User: What chemical problem does this site on ribosome-binding factor A from Mycoplasmatota pose for a nanobody?

Target: MSSYKKERLENQITYILNSTILTEIENPIVKLGQVTYVKLSPDFGVAKVFLDCLDRKQITKVVNAFKKTISVFKTALSKQLTIRKVPHLHFVVDMAIDNALAIDAILNEIKNENNS

Starting nanobody: QVQLQESGGGLVMTGGSLRLSCAVSGRTDSLNFVAWFRQAPGKEREFVSGMNLFDGTTYSADSVKDRFTISRDKTKNTVYLQMNSLKPEDTAVYYCAASKRFLRFFRYQPERYAYWGQGTQVTVSS

Backbone model:
């Protein structure tokens, strides 16, 4: 399967999951979260679902709430995807912003030293 | 491997209009979100307007939502910012930025965008 088809499916899954949070989920902890992107395994059997939330102190609670709510997400995917088999969902923390913030803090510290 | 290049900036009178263009090239099939930011002298970059590339949903800062419109031409891989009713406080360098991530909650945070253009100057005179 071409890389375009895989990436389009990843984007479609991301959209469906985020819509499901808004329209079908009542759990307030789940509503604190957002799916930032999805990565499919090469065989399309597993979807790694990357999660973030505004208050990162709560990210563990959010991930756990998504795990407890997985059946609603799987049902939404089965109804809206055109593929025959819904991938298994694996919820993980999106660490990209944490890495970027750590780099910015180091750079600001260097600037402050030069200005003193 | 994504490159962004802005164009369309310039000098315009108060009340005038400009259209900015952002040409997006390289591995564009993985991008999820594109946005315009602006930075006035002595200020931080601020979000202006953005678009989810999958479904076309758009977002605009409250200060510009009635005056600026983000749009896209898929065939040219180009994103536009139509700026109407320009005011002196709109004077800034305008940047195009892109991310592989869906950014609804986080669209305002420049650190969420991995790809940036060089910027184009917009100057609004009274």
């Amino acid at each position: 399967m071409s890389s375009y088809k895989k990436e389009r499916l990843e984007n479609q899954i991301t959209y469906i999951l985020n819509s499901t949070i808004l329209t079908e989920i009542e759990n307030p902890i789940v509503k604190l979260g957002q799916v930032t992107y999805v990565k499919l395994s090469p065989d399309f059997g597993v979807a790694k679902v990357f999660l973030d939330c505004l208050d990162r102190k709560q990210i563990t609670k959010v991930v756990n709430a998504f795990k407890k709510t997985i059946s609603v997400f799987k049902t939404a995917l089965s109804k809206q995807l055109t593929i025959r088999k819904v991938p298994h969902l694996h919820f993980v923390v999106d660490m990209a912003i944490d890495n970027a913030l750590a780099i910015d803090a180091i750079l600001n510290e260097i600037k402050n030293e030069n200005n003193s | 491997q994504v490159q962004l290049q802005e164009s369309g900036g310039g000098l315009v009178m108060t009340g005038g209009s400009l259209r900015l263009s952002c040409a997006v090239s390289g591995r564009t099939d993985s991008l999820n979100f594109v946005a315009w930011f602006r930075q006035a002298p002595g200020k931080e970059r601020e979000f202006v307007s953005g678009m989810n590339l999958f479904d076309g949903t758009t977002y605009s800062a409250d200060s510009v939502k009635d005056r600026f419109t983000i749009s896209r031409d898929k065939t040219k891989n180009t994103v536009y910012l139509q700026m109407n009713s320009l005011k002196p406080e709109d004077t800034a360098v305008y940047y195009c930025a892109a991310s592989k991530r869906f950014l609804r909650f986080f669209r305002y945070q420049p650190e969420r965008y991995a790809y940036w253009g060089q910027g184009t100057q917009v100057t609004v005179s009274s």

Expert: The site spans helices, strands and loops, mixing greasy side chains with charges and exposed backbone. A binder must cover the former without stranding polar groups that lose their water. All structures and binding effects here are computed, not measured. Mutations are in the nanobody, and numbering runs sequentially along each chain, without an antibody scheme.

User: Might the Arg101Lys + Phe102Asn variant be expected to bind more poorly?

Expert: Yes, poorer binding is expected. In the starting CDR3, Arg101 rests against target Thr36 and Tyr37 and forms a salt bridge with Asp94. Phe102 covers target Asn18, Gln34 and Thr36, with backbone hydrogen bonds to the latter two. The variant cannot be placed reliably, so the cause is unclear.

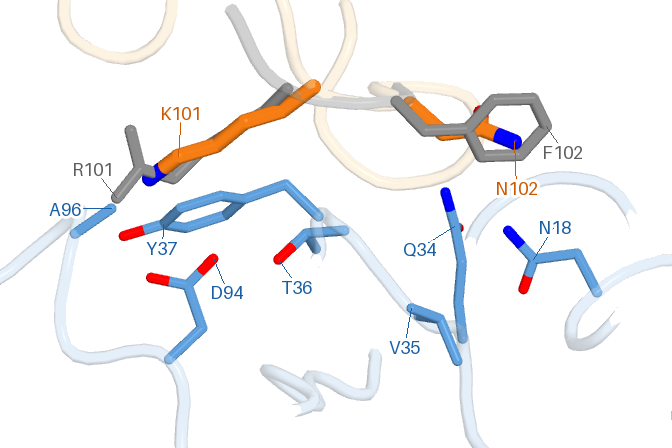
Arg101Lys + Phe102Asn near target Gln34, Thr36, Tyr37 and Asp94, with old side chains gray, new ones orange and target residues blue. In every panel, a dashed line is a polar contact in that particular model; the discussion ignores those that don't recur across predictions.

User: Tell me whether Phe106Lys + Arg112Asn affects binding.

Expert: It doesn't appear to in the predictions. In CDR3, Phe106 lies across target Gln34, Asp52, Cys53 and Leu54, while Arg112 pairs with Asp52. Asn112 gives up that salt bridge, but Lys106 supplies one, perhaps compensating despite the nearby positive charge of target Arg56. The starting design remains the incumbent, the best so far.

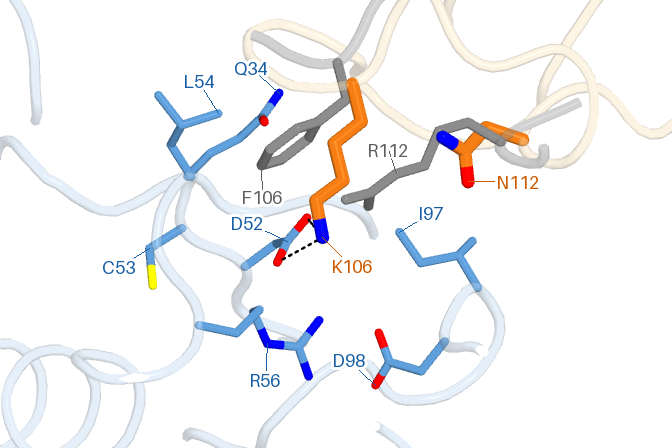
Phe106Lys + Arg112Asn beside target Asp52, Leu54, Arg56 and Ile97.

User: What does Asp55Ser + Phe102Asn do to affinity?

Expert: It is predicted to lower it. Asp55 in CDR2 leans on target Tyr15, and shrinking it alongside Phe102 may remove too much contact. With no dependable pose, that remains a guess.

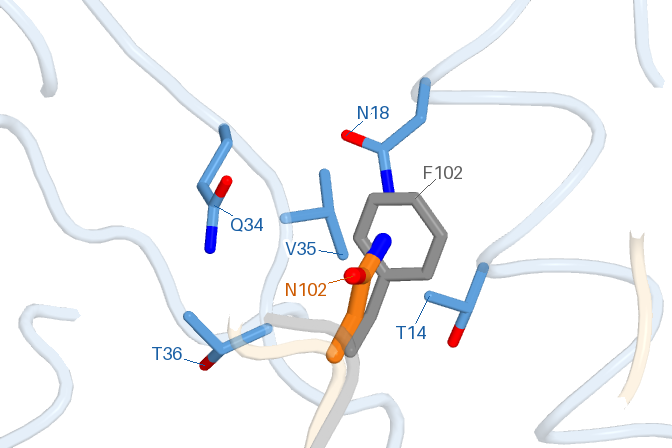
Phe102Asn near target Asn18, Gln34 and Thr36.

User: Does Asn52Ile + Phe102Asn still hold onto the target as well?

Expert: Yes, and even better, according to the model. Asn102 loses the contact with target Asn18 but keeps the backbone bonds to Gln34 and Thr36, suggesting the ring is dispensable. Binder position 52, in CDR2, makes no steady contact before or after, so contacts don't readily explain the gain. This pair becomes the incumbent.

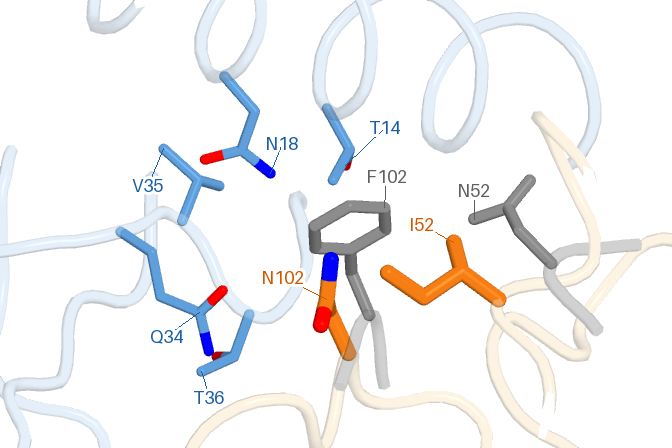
Asn52Ile + Phe102Asn, with target Asn18, Gln34 and Thr36.

User: Is it true that Phe105Leu + Gln109Trp would leave binding unaffected?

Expert: No, predicted binding rises. In CDR3, Leu105 trades phenylalanine's contacts with target Asp52 and Cys53 for Gly33, stays against Gln34 and Leu54, and adds a backbone bond to Gln34. Trp109 reaches target Leu54, whereas glutamine had no lasting partner. Better burial of that leucine may help, though either mutation could be responsible. Both carry forward.

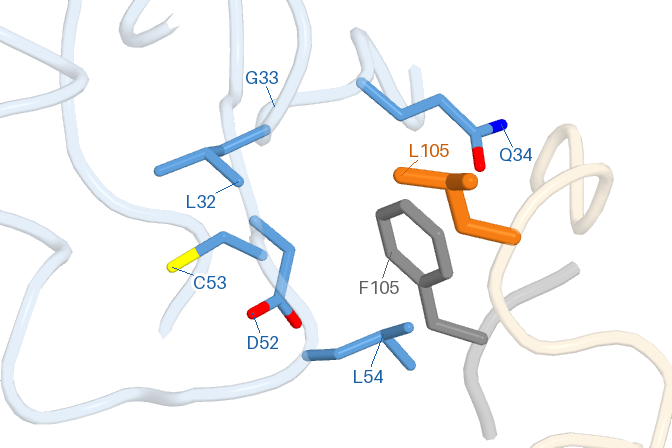
Phe105Leu among target Gly33, Gln34 and Leu54.

User: Is Arg101Leu + Phe106Asn a stronger binder?

Expert: No, it is predicted to be much weaker. Leu101 touches target Tyr37 but cannot pair with Asp94, which binder Arg112 takes up. Asn106 replaces the ring's broad coverage with a hydrogen bond to target Asp52, probably a poor exchange.

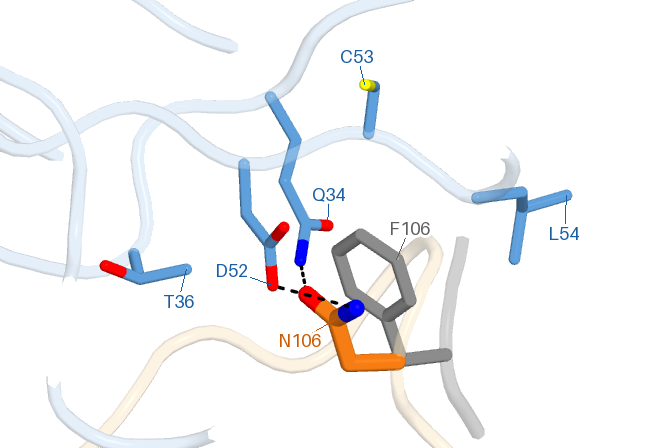
Phe106Asn near target Gln34, Asp52 and Leu54.

User: Might Arg101Phe + Phe106Thr be expected to bind more poorly?

Expert: Yes, far more poorly in the model. Phe101 keeps contact with target Thr36 and Tyr37 but loses the salt bridge, and Thr106 only grazes the patch that the ring covered. Both losses plausibly contribute.

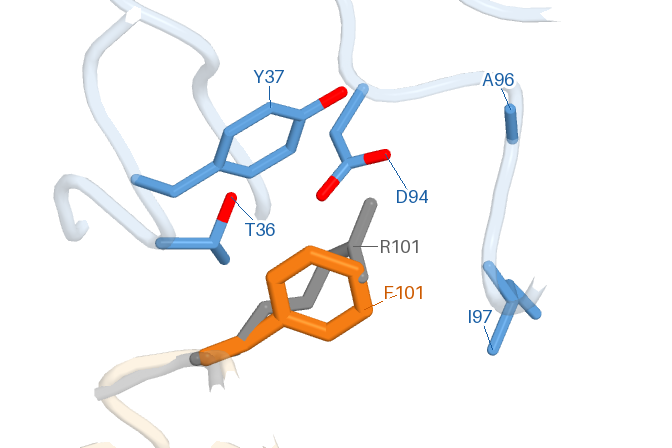
Arg101Phe beside target Thr36, Tyr37 and Asp94.

User: Tell me whether Leu103Phe + Leu105Asp affects binding.

Expert: It seems to: predicted binding weakens sharply. Leu103 in CDR3 merely brushes target Gln34, whereas Leu105 nestles against Gly33, Gln34 and Leu54. No trustworthy pose emerges, but burying a charge there would likely be costly.

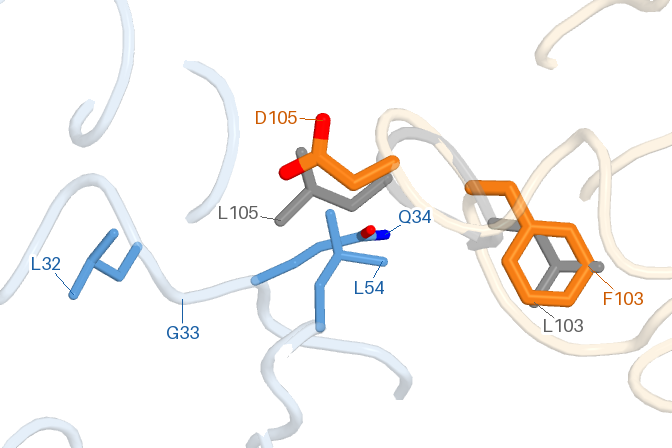
Leu103Phe + Leu105Asp laid onto the earlier design's pose, near target Gly33, Gln34 and Leu54.

User: What does Asp29Glu + Phe54Trp do to affinity?

Expert: It raises the computed affinity. Glu29 in CDR1 retains aspartate's contact with target Tyr4 and its backbone bond to Asn11. Trp54 in CDR2 keeps target Asn11, Gln12 and Tyr15 and also reaches Arg8. The larger ring may cover the helix better, though its effect is not isolated. This is the new incumbent.

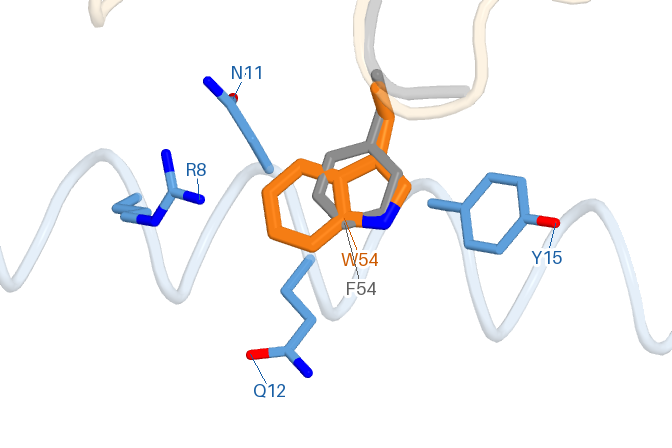
Phe54Trp against target Arg8, Asn11, Gln12 and Tyr15.

User: Does Leu105Asn + Arg112Lys still hold on as well?

Expert: No, it is expected to hold on far less well, and its position is uncertain. Lysine preserves the charge that Arg112 offers target Asp52, so suspicion falls more on placing a polar amide beside target Leu54.

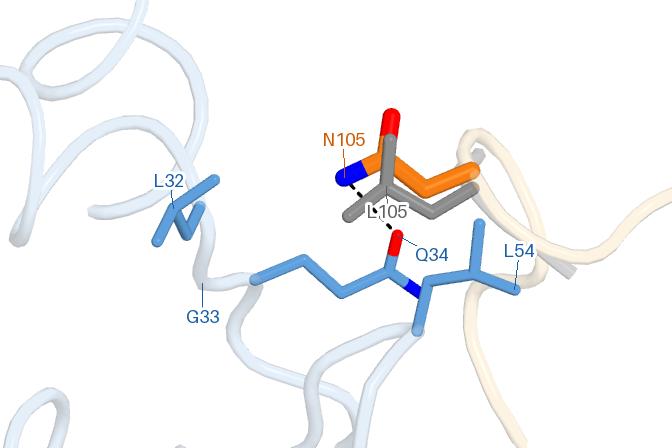
Leu105Asn near target Gly33, Gln34 and Leu54.

User: Is it true that Lys100Leu + Leu105His would leave binding unaffected?

Expert: No, predicted binding drops steeply, leaving no credible pose. Histidine is another polar replacement for the leucine beside target Leu54. Lys100 in CDR3 has no steady target contact, although it could support the loop's shape.

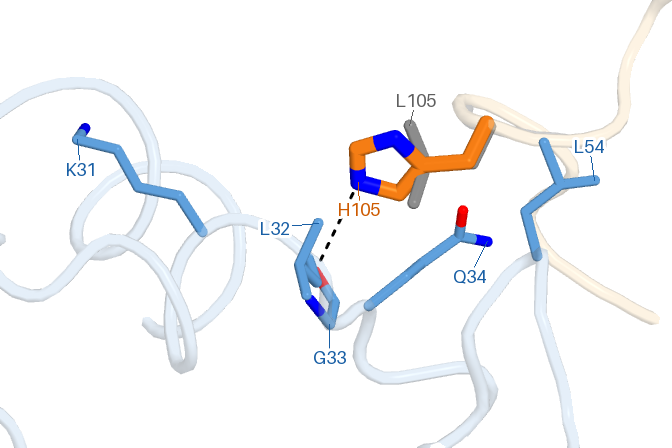
Leu105His near target Leu32, Gly33, Gln34 and Leu54.

User: Is Asn32Ile + Lys100Asn a stronger binder?

Expert: No, the prediction is much weaker binding. Asn32 in CDR1 hydrogen-bonds to target Asn11, which isoleucine's side chain cannot do. The variant's placement is unresolved, and losing Lys100 may also matter.

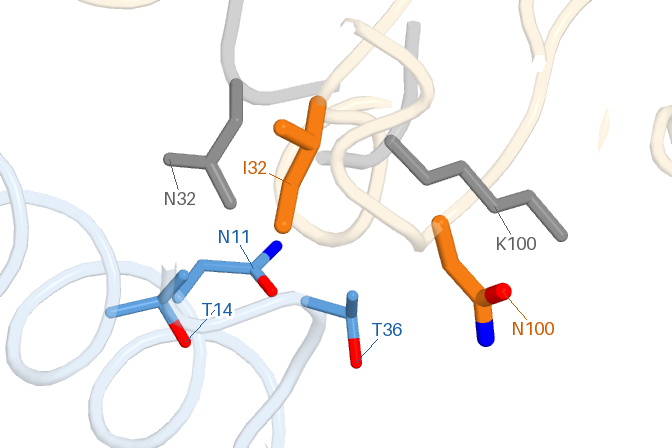
Asn32Ile + Lys100Asn, with target Asn11, Thr14 and Thr36.

User: Might Arg101Ser + Leu103Trp be expected to bind more poorly?

Expert: Yes, much poorer binding is expected. Serine lacks the reach and charge to pair with target Asp94, and tryptophan might crowd the loop near Gln34. No reliable structure is available to check either idea.

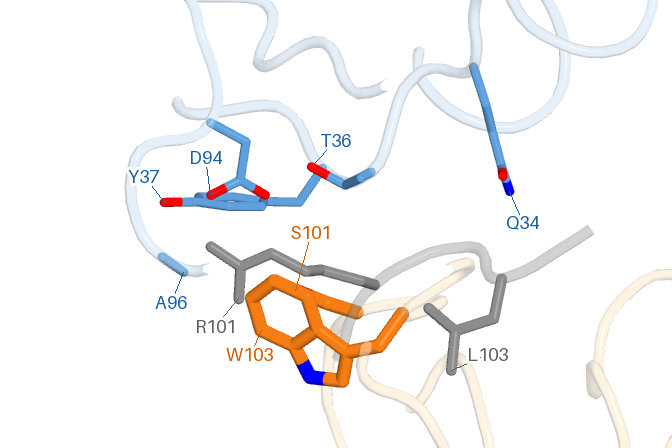
Arg101Ser + Leu103Trp near target Gln34, Tyr37 and Asp94.

User: Tell me whether Leu103Tyr + Phe106Ile affects binding.

Expert: It seems to: modelled binding weakens greatly. Tyr103 only skims target Gln34, Thr36 and Ile97. Ile106 keeps target Asp52 and Leu54 and makes a backbone bond to Gln34, but loses Cys53. In CDR1, Arg27 loses its salt bridge to target Glu7, and Glu29 its bond to Asn11, hinting at a wider shift.

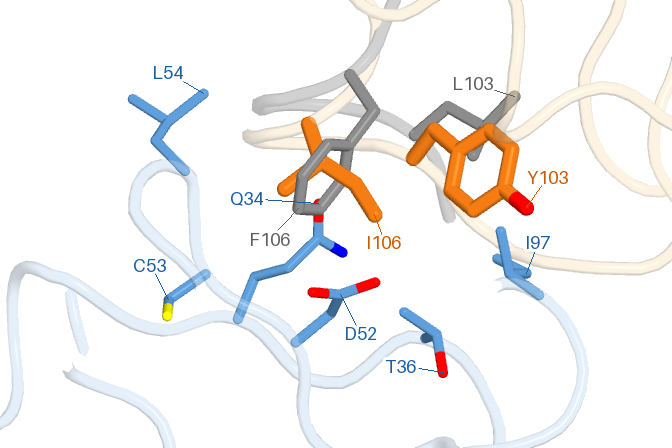
Leu103Tyr + Phe106Ile near target Gln34, Asp52, Leu54 and Ile97.

User: What does Arg101Lys + Trp109Asp do to affinity?

Expert: Nothing meaningful; predicted affinity holds steady, and the incumbent stays. Lys101 preserves the contacts with target Thr36 and Tyr37 and the Asp94 salt bridge. Asp109 lets go of target Leu54, suggesting that tryptophan is optional. Since Lys101 and Asn102 are tolerated together here, their poor showing in the first step probably depends on the surrounding sequence.

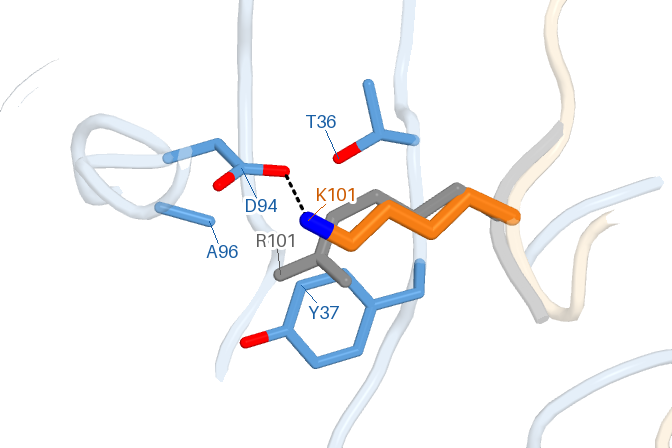
Arg101Lys beside target Thr36, Tyr37 and Asp94.

User: Does Ser30His + Arg101Ile still hold on as well?

Expert: No, its predicted hold is far weaker, with no convincing pose. Ser30 in CDR1 lightly contacts target Glu7 and Asn11, where histidine might crowd. Ile101 again removes the positive charge facing target Asp94, the likelier cause.

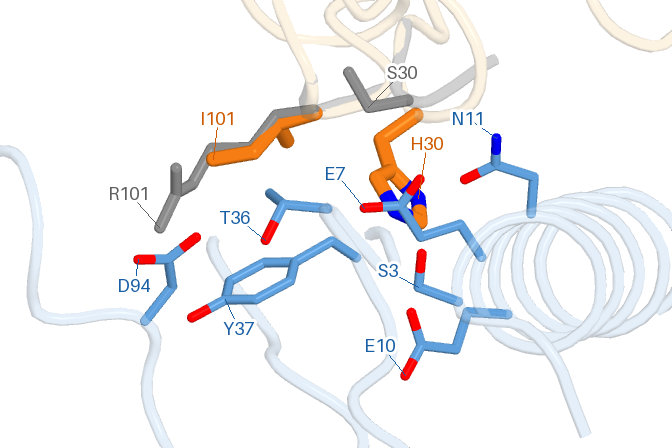
Ser30His + Arg101Ile laid onto the earlier design's pose, near target Glu7, Asn11 and Asp94.

User: Which design comes out best?

Expert: The one carrying Asp29Glu + Asn52Ile + Phe54Trp + Phe102Asn + Phe105Leu + Gln109Trp. It is predicted to bind far better than the start, with a confidently modelled interface.

Final nanobody: QVQLQESGGGLVMTGGSLRLSCAVSGRTESLNFVAWFRQAPGKEREFVSGMILWDGTTYSADSVKDRFTISRDKTKNTVYLQMNSLKPEDTAVYYCAASKRNLRLFRYWPERYAYWGQGTQVTVSS

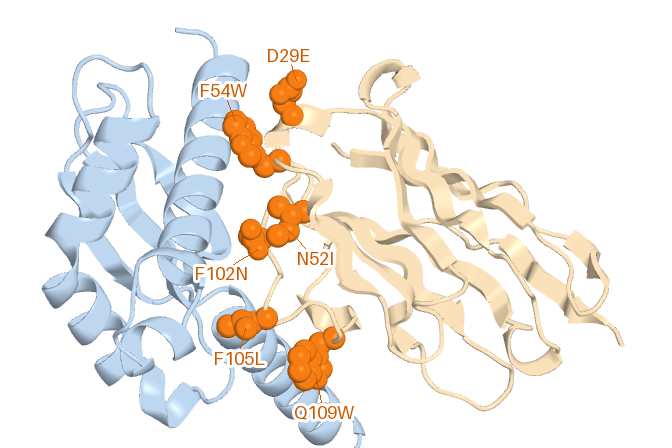
The final complex, with the target pale blue, the binder pale orange and side chains that differ from the start as orange spheres.

User: What does this target want from a binder?

Expert: Every step pairs two mutations, so individual preferences are inferences. The predictions favor a long, positive side chain at binder position 101, facing target Asp94, and a positive partner for target Asp52, here Arg112. They favor leucine at 105 and phenylalanine at 106 around target Leu54, although Lys106 is tolerated alongside Asn112 in the starting design. Binder residues 102, 104 and 105 make backbone bonds to the strand bearing target Gln34 and Thr36.

Along the target helix, the favored design sets Trp54 against Arg8, Asn11, Gln12 and Tyr15, supported by polar contacts from binder Arg27, Glu29, Asn32 and Asp55. The predictions argue against uncharged residues at 101, polar ones at 105 and smaller neutral ones at 106. Aromatics at 103 and replacements of Lys100 also fare badly, though always alongside another suspect mutation.